Nanobody substitutions against a PqqD family chaperone

The starting design is a nanobody modelled against a largely helical face of the HPr-rel-A system PqqD family peptide chaperone from Kordiimonas. All structures here, and the effect of every sequence change, are inferred by computation rather than measured.

Target: MPQGDKIYNDDRWLWYADQSHFSVEALGDISYVYCRRSGSTHVFNLVSIEMLQYLTIAPRRVSELVEAFPSILGVSREECPRGFVKRIFAELDDAGLLTARAAGGKP

Starting design: QVQLQESGGGLVQAGGSLRLSCAASGNISNIYAMGWYRQAPGKEREFVAAIFRSGGTEYADSVKGRFTISRDNAKNTVYLQMNSLKPEDTAVYYCASHAQDYWGQGTQVTVSS

This is the structural model for those sequences.
């Protein structure tokens, strides 16, 4: 079980992709993503790249991502189940492309 | 190598409308998410709107309901339709592709009261 499993389900955390930590090169329907922190290159499809870019735009709660992602893809909830969204998210995090930070203190 | 060119800025009275265009070299607008950002004097650049390759869109809360991002694949161009403009919308507007870190030169939008 991934160490970050609790943090994925905890809305006190905001997740983002820091553009300075990776580079993307598209080749047709796939993209090569080089992670500068690990030195590894990953191959991702268009759905994964859409999520990566969504998280580059602004920090987000996982719950916000899960609810918004069908609209980002232009598809129905049935075509984009919540579990599918969480799986793609976990793959990006496992690749070292995502960062979490606390959403801030108490009011 | 890849170039983004904004156009359509100008001076407009509050309540008016403008349409910004971002012409991209090649097919980059079809491959990557494209976005609009703006920067007012003395302020940090802020997100305005994005359109994703899959057709999904996102807007900053301050422009939601007033601005519409769209794309014309035949012209390799992304648009920002800005309605109900307010003086606080005054800024230089930039077109960008986040995946490739490409940015345009910016186009000035000035909304007079």
């Amino acid at each position: 079980m991934p160490q970050g499993d609790k943090i994925y389900n905890d809305d006190r955390w905001l997740w983002y992709a820091d553009q300075s930590h990776f580079s993307v090169e598209a080749l047709g329907d796939i993209s090569y993503v080089y992670c500068r922190r690990s030195g590894s290159t990953h191959v991702f499809n268009l759905v994964s790249i859409e999520m990566l870019q969504y998280l580059t735009i602004a920090p987000r709660r996982v719950s916000e991502l899960v609810e918004a992602f069908p609209s980002i893809l232009g598809v129905s909830r049935e075509e984009c189940p919540r579990g599918f969204v969480k799986r793609i998210f976990a793959e990006l995090d496992d690749a070292g492309l995502l960062t979490a930070r606390a959403a801030g203190g108490k009011p | 190598q890849v170039q983004l060119q904004e156009s359509g800025g100008g001076l407009v009275q509050a309540g008016g409308s403008l349409r910004l265009s971002c012409a991209a070299s090649g097919n980059i607008s079809n491959i990557y998410a494209m976005g609009w950002y703006r920067q007012a004097p003395g302020k940090e650049r802020e997100f305005v709107a994005a359109i994703f390759r899959s057709g999904g869109t996102e807007y900053a809360d301050s422009v939601k309901g007033r601005f519409t991002i769209s794309r014309d694949n035949a012209k390799n161009t992304v648009y920002l339709q800005m309605n109900s403009l307010k003086p606080e919308d005054t800024a230089v507007y930039y077109c960008a592709s986040h995946a490739q870190d490409y940015w345009g030169q910016g186009t000035q939008v000035t909304v007079s009261s």

Numbering is sequential along each chain, with no antibody scheme. In the binder's CDR2, F52 lies among target E50, Q53, Y54, I57 and I72, while R53 and S54 reach target L46 and L73. CDR1 touches target A26 and Q53, CDR3 meets target Q19 and Q53, and framework F47 rests on target I57.

Trial 1 is F52I+G56L. F52 sits at the centre of the CDR2 contact, and G56 grazes target S71 and I72. Predicted affinity falls sharply. The model cannot place the variant reliably, so its contacts are unknown. Loss of the ring or crowding by leucine could be responsible.

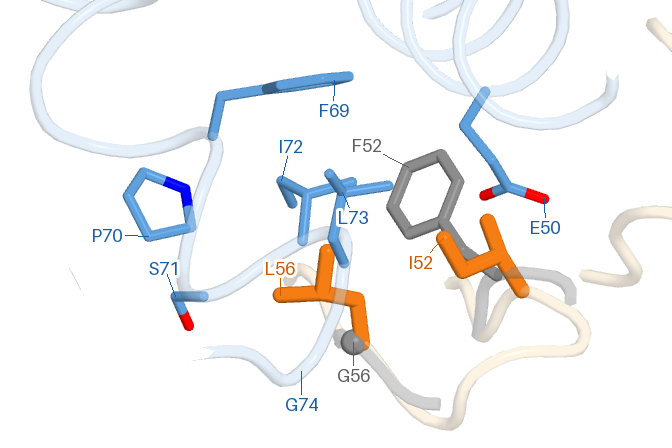
F52I+G56L laid onto the earlier pose near target E50, S71 and I72, with old side chains gray, new ones orange and target residues blue. In every panel, a dashed line is a polar contact in that particular model; a bond that most other predictions lack is treated as absent in the text.

Trial 2, F52V+R53D, changes the same ring and its neighbour R53, which leans on target L46 and hydrogen-bonds through its backbone to target E50. The variant is far less likely to bind, by the model, and has no dependable pose. Valine covers less surface, and aspartate may be repelled by target E50.

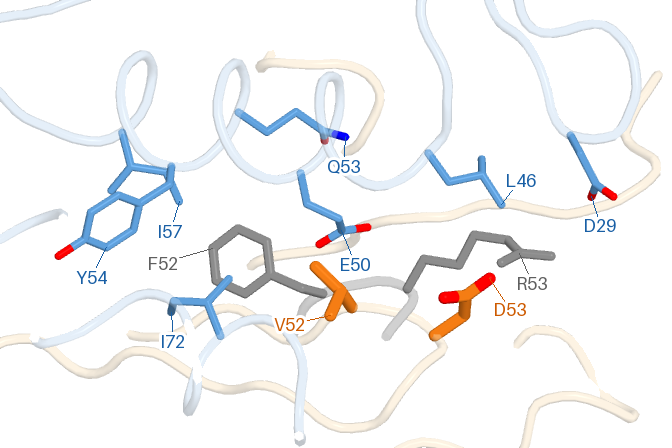
F52V+R53D laid onto the earlier pose, with target L46, E50 and Y54.

Trial 3 is A99N, at a CDR3 alanine resting against target Q53. The substitution is predicted to be very harmful. No clear binding arrangement emerges; perhaps the site has little room for a larger, polar side chain.

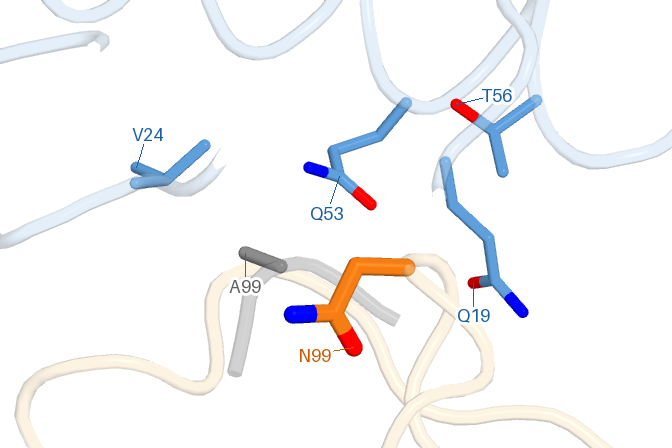
A99N with target Q19, Q53 and T56.

Trial 4, Y32K+F52W, alters Y32, which touches target A26, along with the central CDR2 ring. This is a much poorer predicted binder. Its placement is uncertain, but lysine's charge and tryptophan's bulk are both plausible causes.

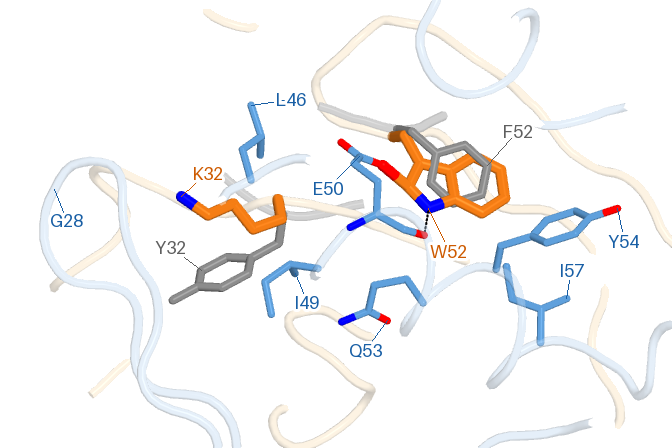
Y32K+F52W with target L46, I49, E50 and Y54.

Trial 5 is E58V+H98N. E58 forms a salt bridge with target R60 but also lies near the like-charged target E64; H98 bonds through its backbone to target Q19. Predicted affinity rises, and this becomes the running best. V58 settles against target Y54 and I72, N98 meets target Q53, and S54 gains a hydrogen bond to target E50. A33 loses target Q53, and F52 loses target I57. Nonpolar contact may be worth more here than a salt bridge offset by repulsion, though the two substitutions are not separated.

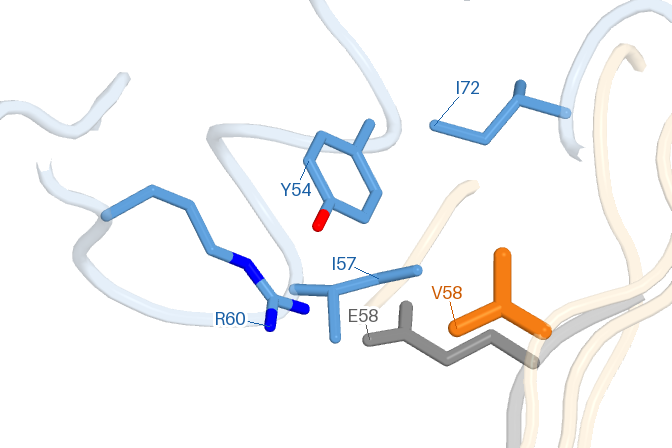
E58V with target Y54, I57, R60 and I72.

Trial 6 is F52T+D101Y. F52 now contacts target E50, Y54 and I72, and D101 in CDR3 touches target Q19. The pair is expected to make a far weaker binder. There is no trustworthy pose to inspect, but small, polar threonine seems a poor match for the surface the ring covered.

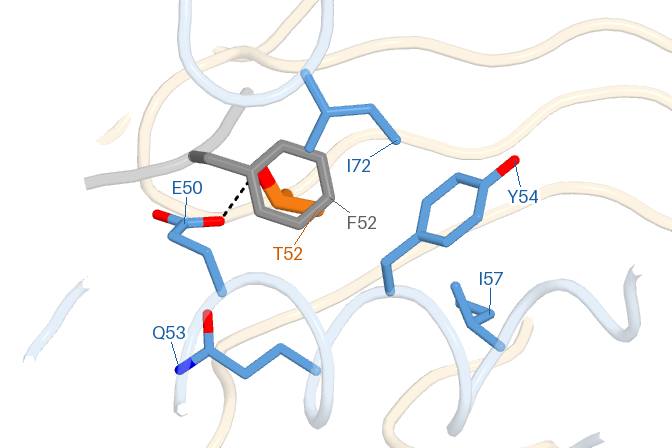
F52T with target E50, Y54 and I72.

Trial 7, G56S, replaces a glycine that shares a backbone-to-backbone hydrogen bond with target I72. Predicted affinity drops steeply, and the model finds no convincing fit. Glycine probably allows a turn or close approach that a side chain obstructs, which would also fit the earlier leucine variant.

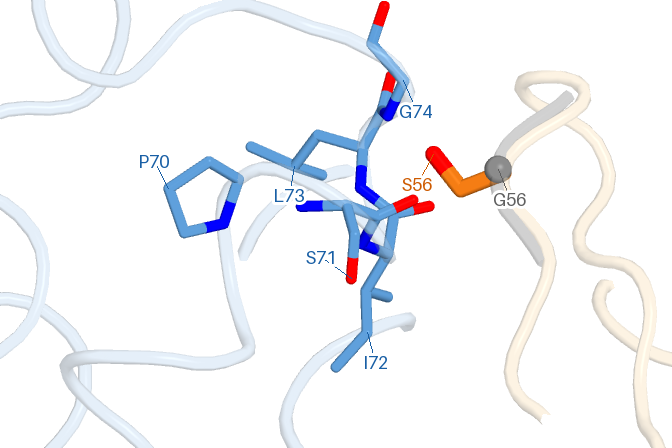
G56S laid onto the earlier pose, beside target S71, I72 and L73.

Trial 8 is S29R+Y32D, in CDR1. S29 skims target A26, while Y32 now lies against target V24, A26 and I49 and hydrogen-bonds to target S31. By the model, binding becomes much less likely. R29 adds no contact, D32 keeps only target I49, and N30 loses its bond to the backbone of target A26. A short, charged residue probably suits this nonpolar patch badly.

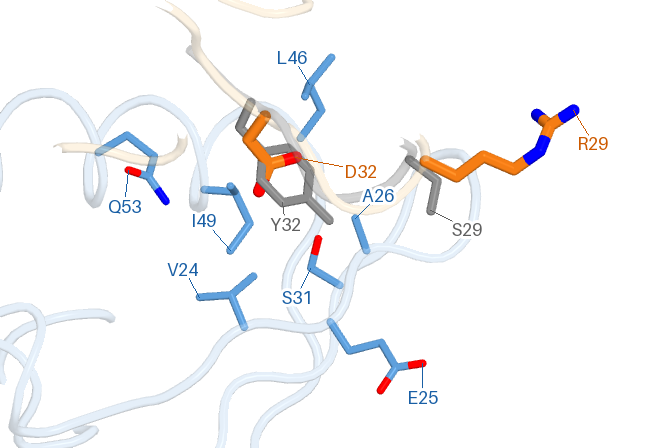
S29R+Y32D with target V24, A26, S31 and I49.

Trial 9, Y32G+T57V, takes the ring off that same patch and changes T57, whose backbone bonds to that of target S71. The result is a far poorer predicted binder. G32 only brushes target Q53, and V57 loses the backbone bond. F52 regains target I57 and N98 bonds to target Q19, but A99 and D101 lose target T56 and Q19. The uncovered patch is a likely cost.

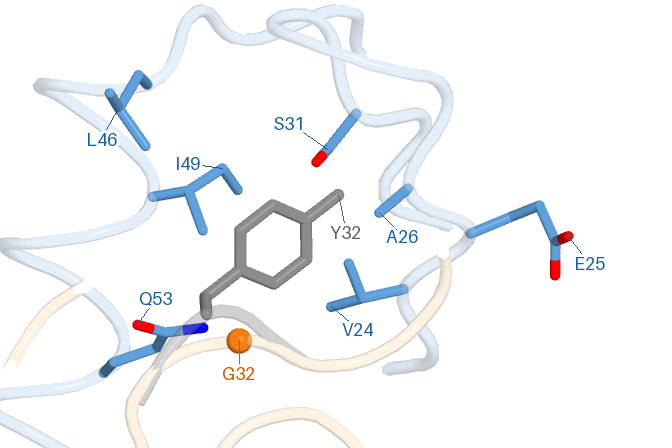
Y32G with target V24, A26 and I49.

Trial 10 is Y32F, removing just the hydroxyl that bonds to target S31. It is predicted to be helpful and is carried forward. F32 keeps target V24, A26 and I49 and adds target L46, although V58 slips off target I72. The patch apparently values the nonpolar ring above the hydrogen bond.

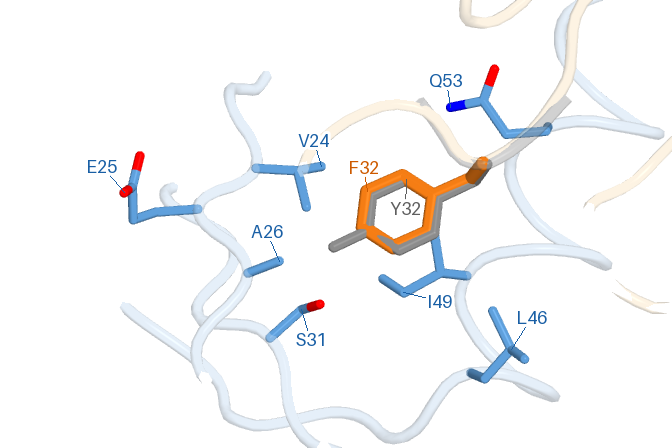
Y32F with target V24, S31, L46 and I49.

Trial 11 is S29K+T57H. Both old residues make only glancing contact, S29 with target A26 and T57 with target S71 and I72. Predicted affinity is about unchanged, so the running best stays. K29 forms a salt bridge with target E25, and N30 and S54 gain bonds to the target backbone, while V58 leaves target Y54. The gains and the loss may cancel.

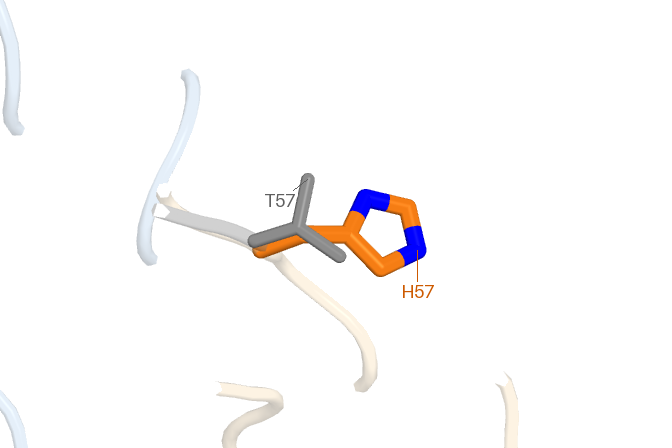
T57H, with no target residue near enough to draw.

Trial 12 is S54D+N98E. S54 bonds to target E50 through both backbone and side chain and touches target L73; N98 sits against target Q53. The combination is predicted to be severely harmful. No reliable pose results, but an acid replacing a hydrogen-bond donor beside target E50 would likely be repelled.

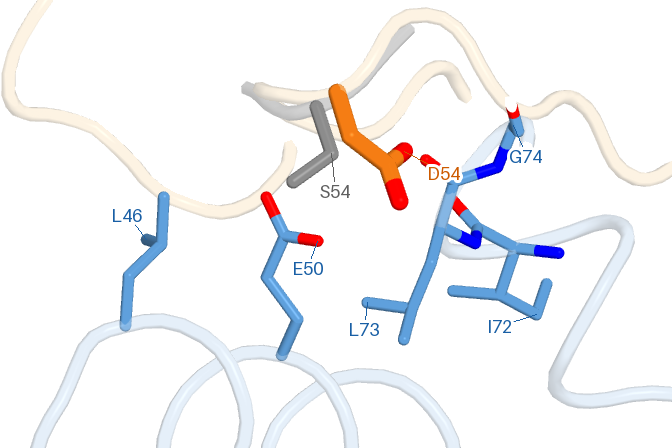
S54D laid onto the earlier pose, near target E50 and L73.

Trial 13, Q100G+D101Q, changes two CDR3 residues that now only graze target T56 and Q19, respectively. The variant is expected to be a stronger binder and becomes the running best. Q101 lies against target Q19, N98 bonds to that residue through its backbone, and A99 trades a backbone bond to target Q53 for contact with target I57. Added flexibility, removal of a charge, or both may let the loop sit better.

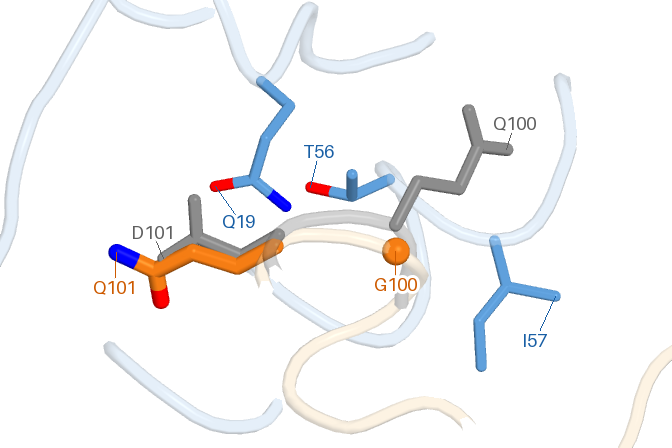
Q100G+D101Q with target Q19, T56 and I57.

Trial 14 is S29F+A99D. S29 still skims target A26, and A99 nestles against target T56 and I57. Predicted affinity falls a long way. F29 finds no lasting partner, D99 merely brushes target Q19, and CDR1 loses contacts with target A26 and I49, despite new hydrogen bonds from S54 and N98. As with asparagine, a larger polar group seems unsuited to position 99, though F29 may contribute.

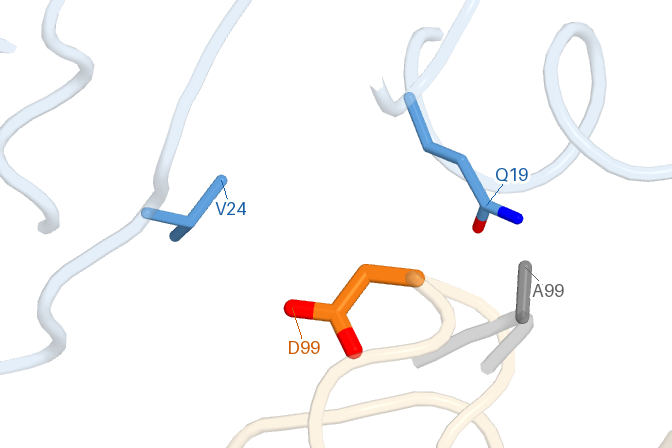
A99D near target Q19 and V24, with the old binder laid onto the new pose.

Trial 15 is N98E alone. N98 touches target Q53 and bonds through its backbone to target Q19. The variant is a poorer predicted binder. E98 loses that backbone bond but gains a hydrogen bond to target Q53, and Q101 gains one to target Q19. The contacts do not readily explain the decline.

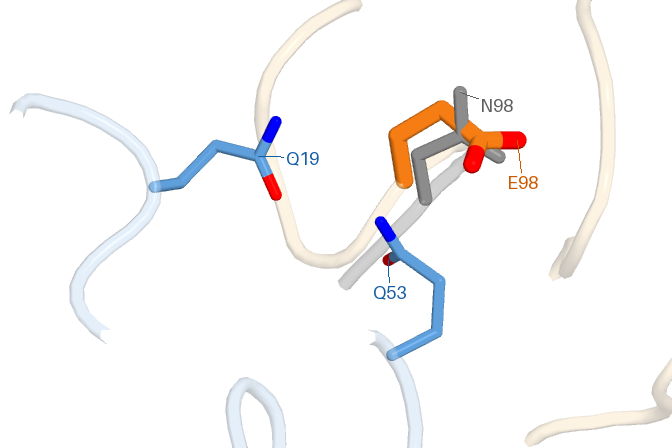
N98E with target Q19 and Q53.

Trial 16 is N30S+A33M. N30 bonds to the backbone of target A26, while A33 has no consistent partner. The model makes this variant more likely to bind, and both substitutions are kept. S30 retains the bond and adds another to target E25, M33 reaches target Q53 and I57, and Q101 extends to target S23 and V24. F32, N98 and A99 lose contacts with target A26, Q19 and I57, respectively. Methionine may fill spare space while serine fits closer to the strand.

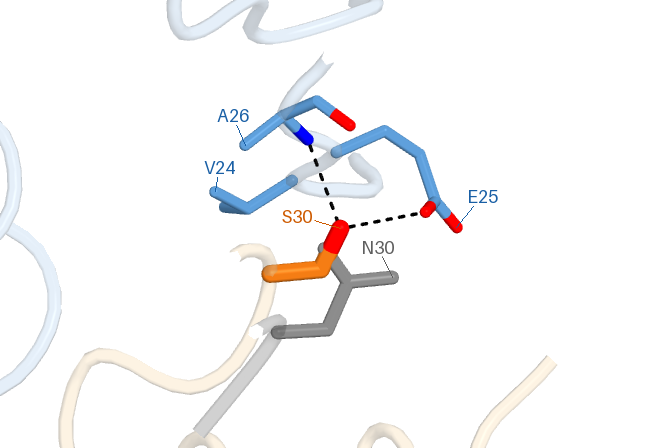
N30S with target V24, E25 and A26.

The overall best carries N30S+Y32F+A33M+E58V+H98N+Q100G+D101Q. It is a far better predicted binder than the start, with a confidently modelled interface.

Final design: QVQLQESGGGLVQAGGSLRLSCAASGNISSIFMMGWYRQAPGKEREFVAAIFRSGGTVYADSVKGRFTISRDNAKNTVYLQMNSLKPEDTAVYYCASNAGQYWGQGTQVTVSS

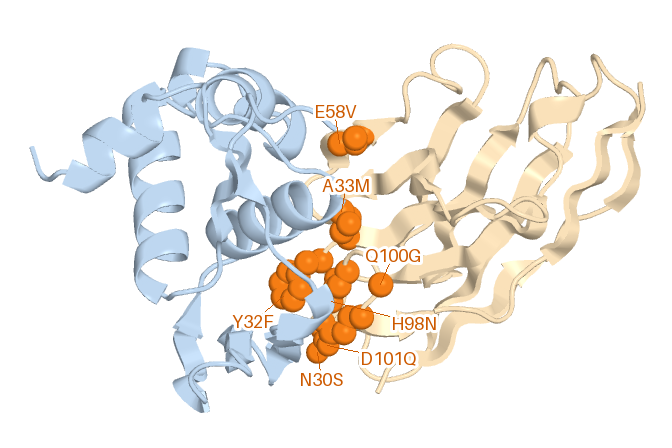
The final complex, target pale blue and binder pale orange, with side chains that differ from the start as orange spheres.

The predictions favor two phenylalanine anchors on the binder: F32 against target V24, L46 and I49, and F52 among target E50, Q53, Y54, I57 and I72. Every replacement of F52 fares badly, although each comes with a second substitution. Nonpolar M33, F47 and V58 extend the contact around target Y54 and I57. Positions 56 and 99 favor small residues, glycine by the backbone of target I72 and alanine by target T56.

Neutral polar side chains complete the interface: S54 at target E50, N98 at target Q53, and S30 and Q101 along the target strand around E25. The predictions argue against enlarging binder positions 56 or 99, removing either anchor ring, or putting glutamate at 98. Aspartate at binder positions 32, 53, 54 or 99 also looks unfavorable, on the weaker evidence of paired substitutions.